The binder covers a mostly helical face of its target, a transcriptional regulator. Phenylalanine, methionine and alanine side chains form an oily surface there, mixed with polar groups that offer hydrogen bonds.

The target's sequence: MNDFFLATNRSIAVNDIEVRQIQMKDFDTLAAHAEPIKQFLKDKDHSDEILTELFAAHGMQVISTIACVTDLDNQSLFKLASNEQAFKQLLKTVFLVNQAYFKYEKPKHGAIKAQTSEATWFDSFQFLVSMGHQHSEIMEMTYGAFDGYVKAASKMHRQGIINSAVAARVAQADKKGFETFKKDMSSD

The starting design, a 66-residue minibinder with three helices: MEEEELKKALKELVIRFLRKQEESGKGKKLSEEEFKKEFEELFEIFMNLYKNNKWFDLEKFIKYSR

Here is the predicted structure of the unmutated complex.
Amino acid sequence: MNDFFLATNRSIAVNDIEVRQIQMKDFDTLAAHAEPIKQFLKDKDHSDEILTELFAAHGMQVISTIACVTDLDNQSLFKLASNEQAFKQLLKTVFLVNQAYFKYEKPKHGAIKAQTSEATWFDSFQFLVSMGHQHSEIMEMTYGAFDGYVKAASKMHRQGIINSAVAARVAQADKKGFETFKKDMSSD
Amino acid sequence: MEEEELKKALKELVIRFLRKQEESGKGKKLSEEEFKKEFEELFEIFMNLYKNNKWFDLEKFIKYSR
């Protein structure tokens, strides 16, 4: 999904069923059902065979996940499951529309921060508030928009730190010390 | 698993599911007659899936939904 789809609360209809992007205000409810699905799909495609295996292993979680992002209740979804093609088409659309959550991202080598297990969602909420977002706007964001804003804000914050370090070093450095600083800051 | 044992496990699952649905606030509290009607409909949906739909593995579904 492109950034304009993620930044807006767009949806896709399939067989007259609107599939929504999960919003931050409902994200914890979705994640409670969908995290086992995401782990099951790790390194797998969304073929009909894989979806059959997924439904057999995590059927209630699949139903609950779809219910989070559609207007269908669980009973209606179980009725729909009798039509294999329609149900699988719906499920594929749920994964497509919510790709920002379901996409598996491999950890970078050595990228695990010592504070990752201690980080809270409020660290990210407060970070966006400090960058000018309002709490109510954050809660209405799609997960994809939220994730995109956090990543963009982090990039801007790091660039600001680099810019401040360069300015301070330029003000104080002799030629040799300044060249060493610039090299170290460029060696990512 | 024997069919009668499967039906018993499924009945228990359907009852639990309907009661969770009432507790979630998305469903209304049901009268005794309404609950019985919803139970019979949902039980028949699962039995039809079991008997008529090869892609649905009811035994696995029950085991993972307990």

All structures and outcomes here are computed, with none measured by experiment. Each step mutates the binder and compares it with the reference, the best design so far.

## Step 1: Ile45 and Asn53

How are isoleucine 45 to methionine and asparagine 53 to isoleucine predicted to change engagement with the target? They weaken it, and both are dropped.

In the reference, Ile45 on helix 2 rests against the target's Phe78 and Lys79, while Asn53 only grazes its Ala81 and Ser82. The variant cannot be placed reliably. Trading a compact, branched side chain for a flexible one may loosen the fit, but either mutation could be responsible.

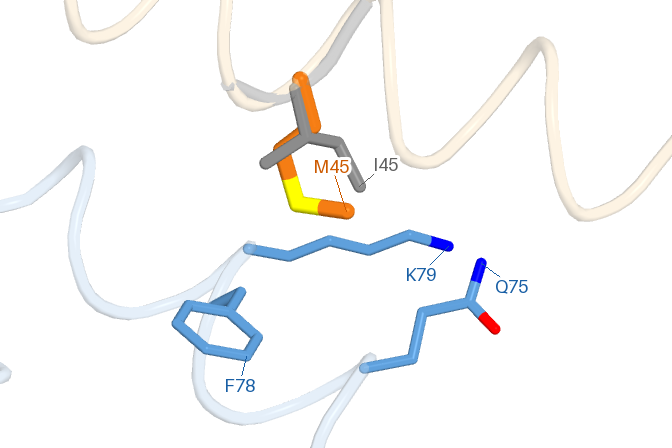
Isoleucine 45 (gray) to methionine (orange), overlaid on the earlier pose, with the target's Gln75, Phe78 and Lys79 (blue). Each close-up shows one of several predicted models, with close polar atoms joined by dashes; a bond that most other predictions lack is treated as absent in the text.

## Step 2: Lys60 and Phe61

Do lysine 60 to arginine and phenylalanine 61 to tryptophan make a stronger predicted binder? No, an equivalent one, so the reference stays.

On helix 3, position 60 shifts from the target's Ala56 to Ala57. Tryptophan keeps phenylalanine's contacts with the target's Gly59, Met60 and Phe78, and adds packing and a backbone hydrogen bond at Phe55. The binder's Tyr64 loses the target's Ala57, however, so gains and losses may cancel.

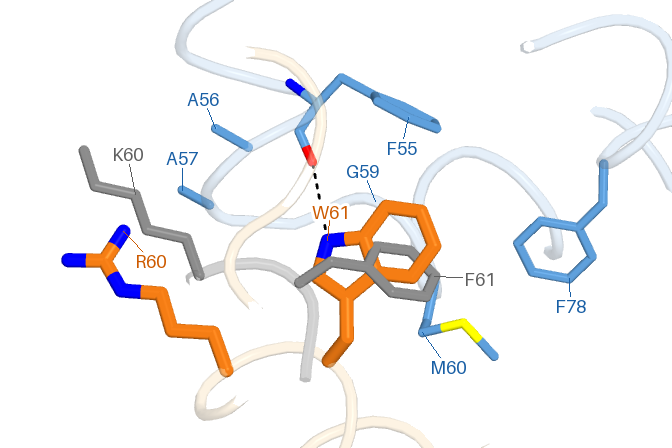
Phenylalanine 61 to tryptophan and lysine 60 to arginine, with the target's Phe55, Ala56, Ala57, Gly59, Met60 and Phe78.

## Step 3: Ile45 and Tyr64

Are isoleucine 45 to leucine and tyrosine 64 to aspartate predicted to tighten binding? No, binding appears weaker, and neither is kept.

No dependable pose emerges. Leucine is as oily as isoleucine but branches differently, which may matter against the target's Phe78. Aspartate, meanwhile, replaces a ring lying on the target's Ala57 with a short, charged group.

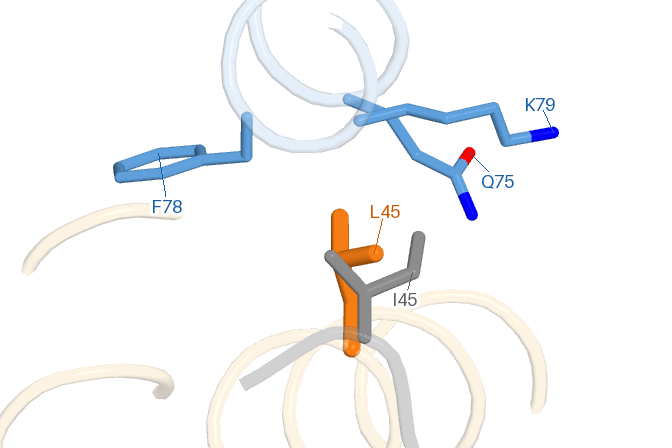
Isoleucine 45 to leucine, with the target's Gln75, Phe78 and Lys79.

## Step 4: Lys20, Glu41 and Phe56

With lysine 20 to arginine, glutamate 41 to isoleucine and phenylalanine 56 to tyrosine, is it true that predicted binding stays about equal? False: it is far better, and this variant becomes the reference.

On helix 1, Arg20 reaches the target's His33, where lysine had no steady partner. On helix 2, Ile41 packs against the target's Gln75, which glutamate only brushed. Loop residue 56 stays on the target's Phe55.

The binder's Phe17 also gains the target's Ile63, and its Gln21 and Leu42 engage the target's Asn74, though Trp55 and Phe61 each give up some packing. Helices 1 and 2 seem better seated, but no single mutation can take the credit.

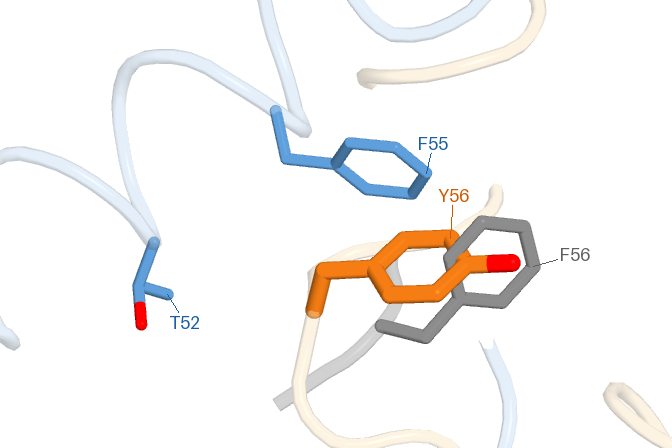
Phenylalanine 56 to tyrosine, with the target's Thr52 and Phe55.

## Step 5: Phe17 and Lys60

Do phenylalanine 17 to methionine and lysine 60 to arginine make the modelled binder less effective? Yes, far less, so both are discarded.

Phe17 on helix 1 nestles among the target's Met60, Ile63, Ser64, Asn74 and Phe78. The variant's position is uncertain. Since Arg60 was tolerated in step 2, albeit in different company, losing the broad ring is the likelier cause.

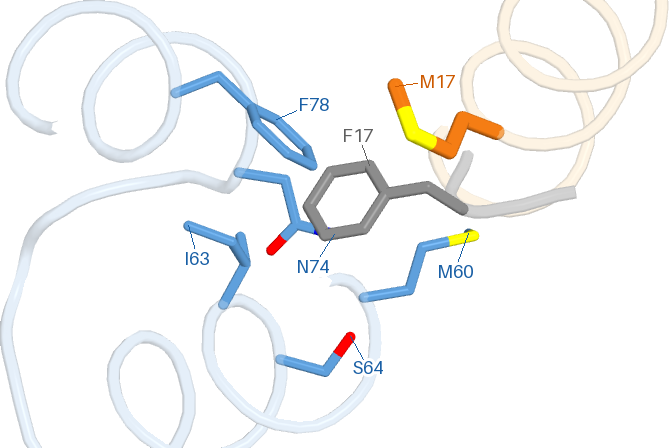
Phenylalanine 17 to methionine, with the target's Met60, Ile63, Ser64, Asn74 and Phe78.

## Step 6: Leu49 and Ser65

What do leucine 49 to methionine and serine 65 to asparagine do to predicted engagement? They strengthen it, and both enter the reference.

Met49 on helix 2 covers the target's Ala81 and Ser82, as leucine did. On helix 3, Ser65 merely rested on the target's Met60. Asn65 keeps that contact, adds His58, and hydrogen-bonds to the backbone of Ala56, Gly59 and Met60. An amide can both donate and accept such bonds, which plausibly outweighs a few contacts lost elsewhere, although Met49 may contribute.

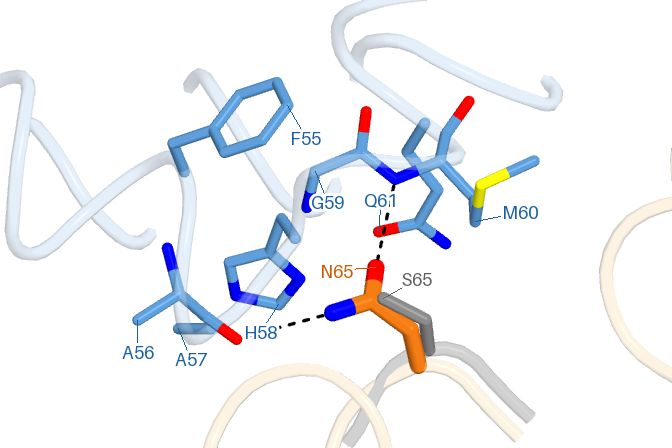
Serine 65 to asparagine, with the target's Phe55 through Gln61.

## Step 7: Leu42 and Ile45

Is a variant with leucine 42 to tyrosine and isoleucine 45 to glutamine expected to beat the reference? No, it is much weaker and is set aside.

Tyr42 keeps leucine's helix 2 contacts with the target's Asn74, Gln75 and Phe78. Gln45 trades packing on the target's Gln75, Phe78 and Lys79 for a hydrogen bond to Gln75's backbone, probably a poor exchange. The binder's Lys26 also loses its salt bridge to the target's Asp26.

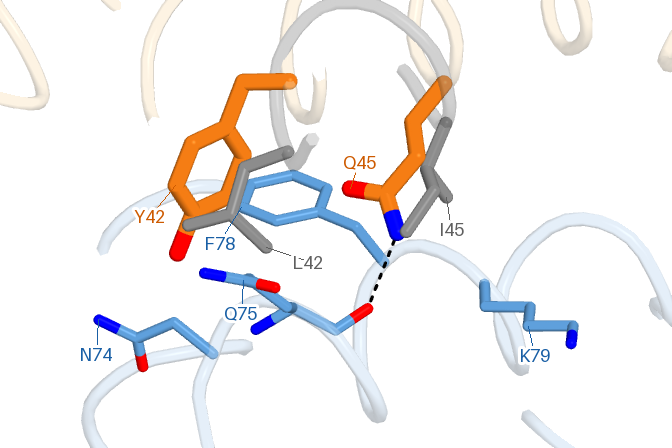
Leucine 42 to tyrosine and isoleucine 45 to glutamine, with the target's Asn74, Gln75, Phe78 and Lys79.

## Step 8: Glu38 and Leu42

Are glutamate 38 to leucine and leucine 42 to asparagine predicted to bind the target more strongly? No, far more weakly, and the reference stands.

The model finds no convincing placement. Leucine cannot make Glu38's hydrogen bond from helix 2 to the target's Gln75, and asparagine offers little oily surface to the target's Phe78. Both positions may now have the opposite of the chemistry they need.

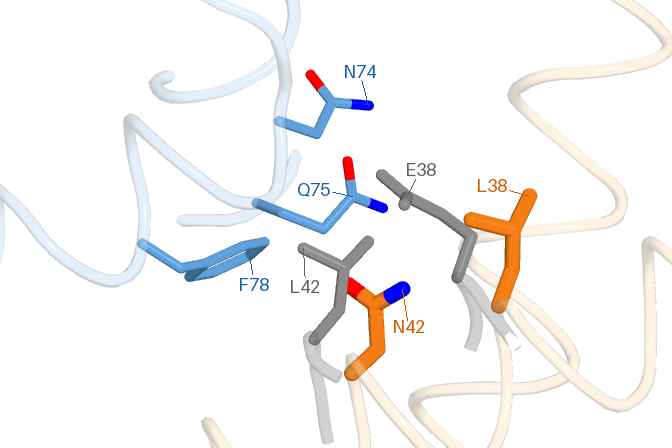
Leucine 42 to asparagine and glutamate 38 to leucine, with the target's Asn74, Gln75 and Phe78.

## Step 9: Leu18, Lys60 and Phe61

Is it true that leucine 18 to serine, lysine 60 to isoleucine and phenylalanine 61 to tyrosine leave predicted binding about the same? False: it is far worse, so none is kept.

Leu18 and Lys60 hardly reach the target, whereas Phe61 lies against its Phe55, Ala56, Gly59 and Met60. Tyrosine's hydroxyl might fit poorly there, or serine might destabilize helix 1. With no reliable pose, the contacts cannot decide.

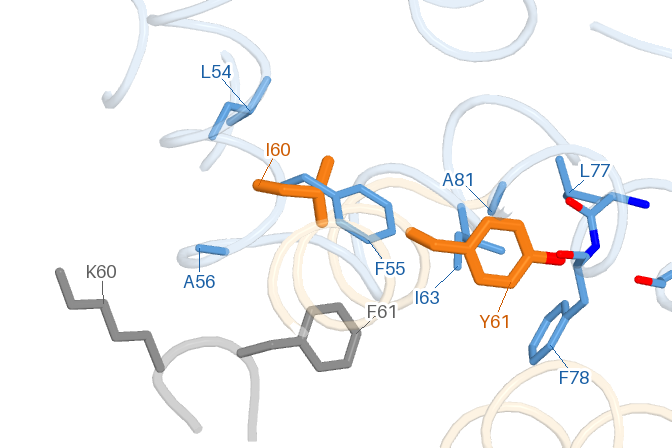
Phenylalanine 61 to tyrosine and lysine 60 to isoleucine, overlaid on the earlier pose, with target residues including Phe55, Ala56, Ile63 and Phe78.

## Step 10: Phe17 and Trp55

Do phenylalanine 17 to valine and tryptophan 55 to methionine reduce the binder's predicted effectiveness? Yes, sharply, and both are dropped.

From its loop, Trp55 spreads over the target's Thr52, Phe55, Glu84, Phe87 and Lys88 and hydrogen-bonds to the backbone of Ala81. Methionine has neither its breadth nor its ring NH, and valine is much smaller than Phe17. Shrinking both likely explains why no clear pose remains.

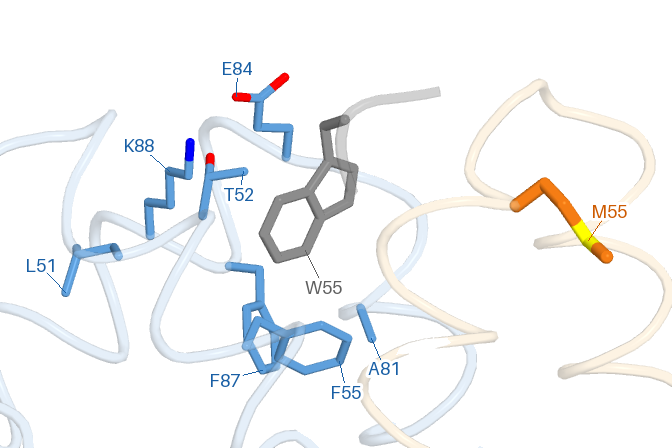
Tryptophan 55 to methionine, overlaid on the earlier pose, with the target's Leu51, Thr52, Phe55, Ala81, Glu84, Phe87 and Lys88.

## Step 11: Ile45 and Trp55

How do isoleucine 45 to tryptophan and tryptophan 55 to tyrosine affect modelled engagement? They weaken it, leaving the reference in place.

Trp45 leaves the target's Gln75 and Lys79, packs against Phe55, Phe78 and Ala81, and hydrogen-bonds to Ser82 and the Phe78 backbone. Tyr55, however, retains only the target's Glu84, and the binder's Glu38 loses its hydrogen bond. The new tryptophan apparently cannot make up for the old one.

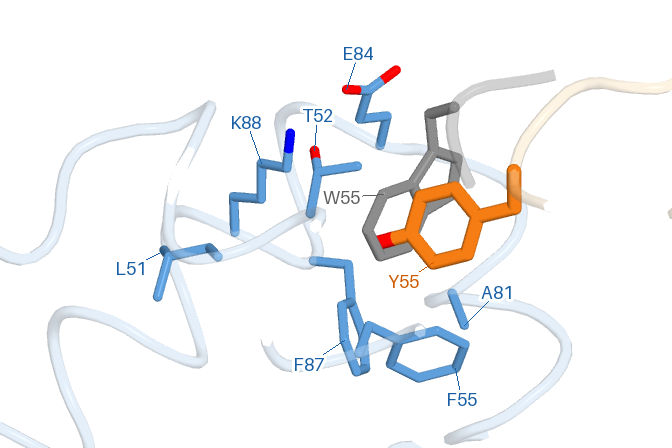
Tryptophan 55 to tyrosine, with the target's Leu51, Thr52, Phe55, Ala81, Glu84, Phe87 and Lys88.

## Step 12: Gln21 and Leu42

Do glutamine 21 to arginine and leucine 42 to aspartate give a stronger predicted binder? No, a far weaker one, which is not carried forward.

Arg21 loses glutamine's hydrogen bond to the target's Asn74. Asp42 gains one to the target's Gln75 but forfeits all of leucine's packing. A charge, which prefers water, probably suits the spot beside the target's Phe78 poorly.

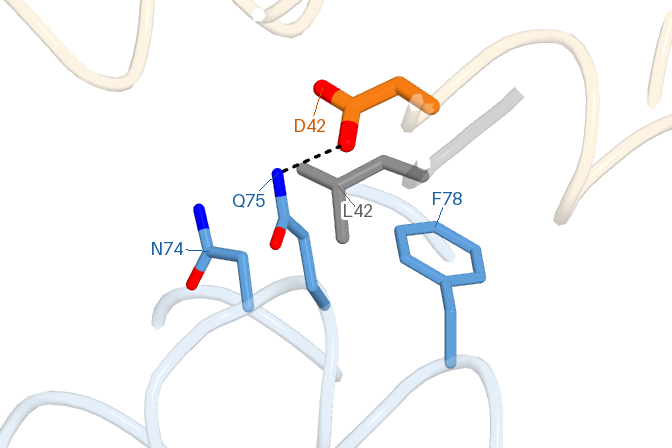
Leucine 42 to aspartate, with the target's Asn74, Gln75 and Phe78.

## Step 13: Phe17, Tyr56 and Phe61

Are phenylalanine 17 to methionine, tyrosine 56 to histidine and phenylalanine 61 to alanine predicted to improve binding? No, it appears much weaker, and all three are discarded.

The variant has no trustworthy pose. Two rings that lay against the target's Met60 are gone, and a smaller, more polar ring replaces the one on its Phe55. The combined loss of oily surface is a likely cause.

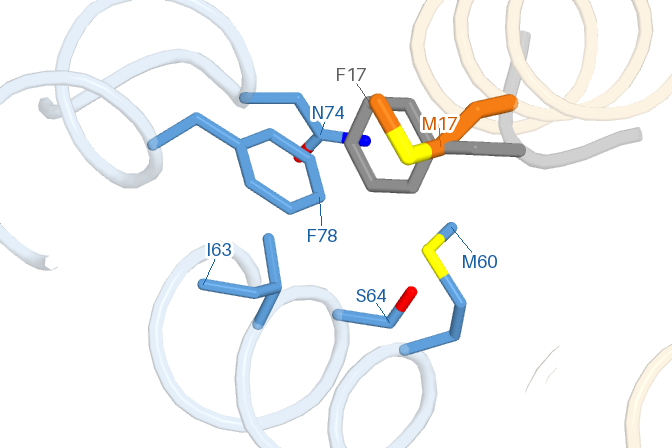
Phenylalanine 17 to methionine, with the target's Met60, Ile63, Ser64, Asn74 and Phe78.

## Step 14: Leu18 and Leu42

With leucine 18 to isoleucine and leucine 42 to aspartate, is it true that variant and reference are predicted to bind about equally? False: the variant is far worse, and the reference holds.

Position 18 loses only a glancing contact with the target's Asn74. Asp42 again abandons leucine's packing and just skims the target's Gln75, while the binder's Gln21 loses its hydrogen bond. Two large drops with different partners point toward the aspartate.

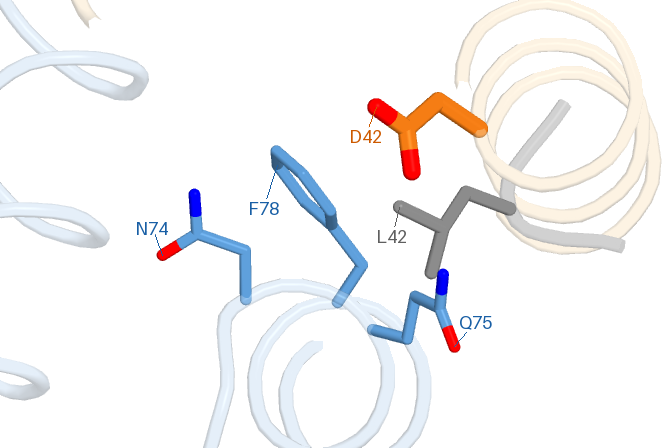
Leucine 42 to aspartate, with the target's Asn74, Gln75 and Phe78.

## Step 15: Phe46 and Tyr56

Do phenylalanine 46 to isoleucine and tyrosine 56 to phenylalanine make the modelled binder less effective? No, more effective, and both are kept.

On helix 2, Ile46 holds the target's Phe78 but lets go of Met60. Phe56, the starting residue restored, still meets the target's Phe55. The binder's Gln21 gains a hydrogen bond to the target's Ser64, and its Ser24 gains bonds to the target's Thr29 and His33, although Lys26's salt bridge disappears. A smaller residue at 46 may let helix 1 settle differently, but the mutations were not tested apart.

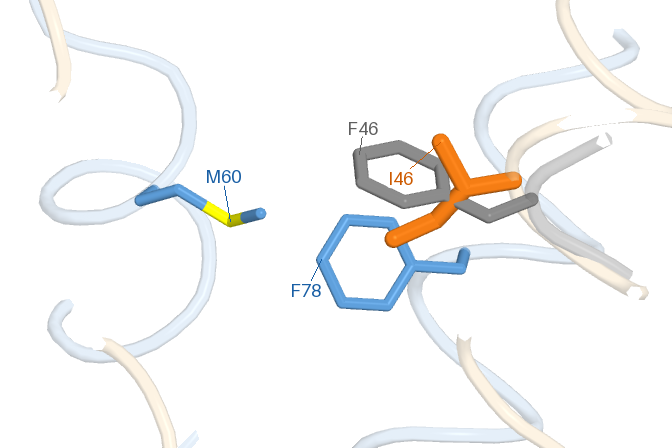
Phenylalanine 46 to isoleucine, with the target's Met60 and Phe78.

## What this target wants

The best design overall comes from step 15: MEEEELKKALKELVIRFLRRQEESGKGKKLSEEEFKKEFEILFEIIMNMYKNNKWFDLEKFIKYNR

It differs from the start by Arg20, Ile41, Ile46, Met49 and Asn65, and is predicted to bind far better, with a confidently modelled interface.

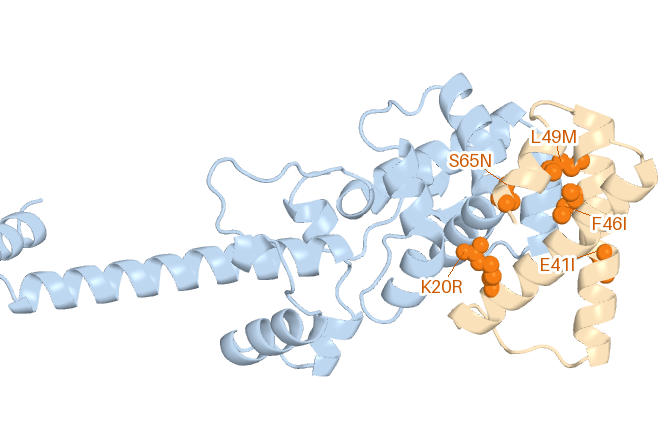
The final complex, with the target pale blue, the binder pale orange and side chains that differ from the start as orange spheres.

Because mutations always came in groups, each position's preference is an inference. The predictions favor large aromatics on the binder: Phe17 and Phe61 around the target's Met60, and Trp55 across its Phe55 and Phe87, with another ring at 56. On helix 2 they favor aliphatic side chains, with Ile41, Leu42, Ile45 and Ile46 covering the target's Gln75 and Phe78, and Met49 on its Ala81 and Ser82.

Around that core, they favor hydrogen bonds from the binder's Gln21 to the target's Ser64 and Asn74, from Ser24 to Thr29 and His33, from Glu38 to Gln75, and from Asn65 to the backbone around Gly59. They disfavor shrinking the rings at 17, 55 or 61, putting polar or charged groups at 42, and replacing Ile45, even with a similarly oily residue.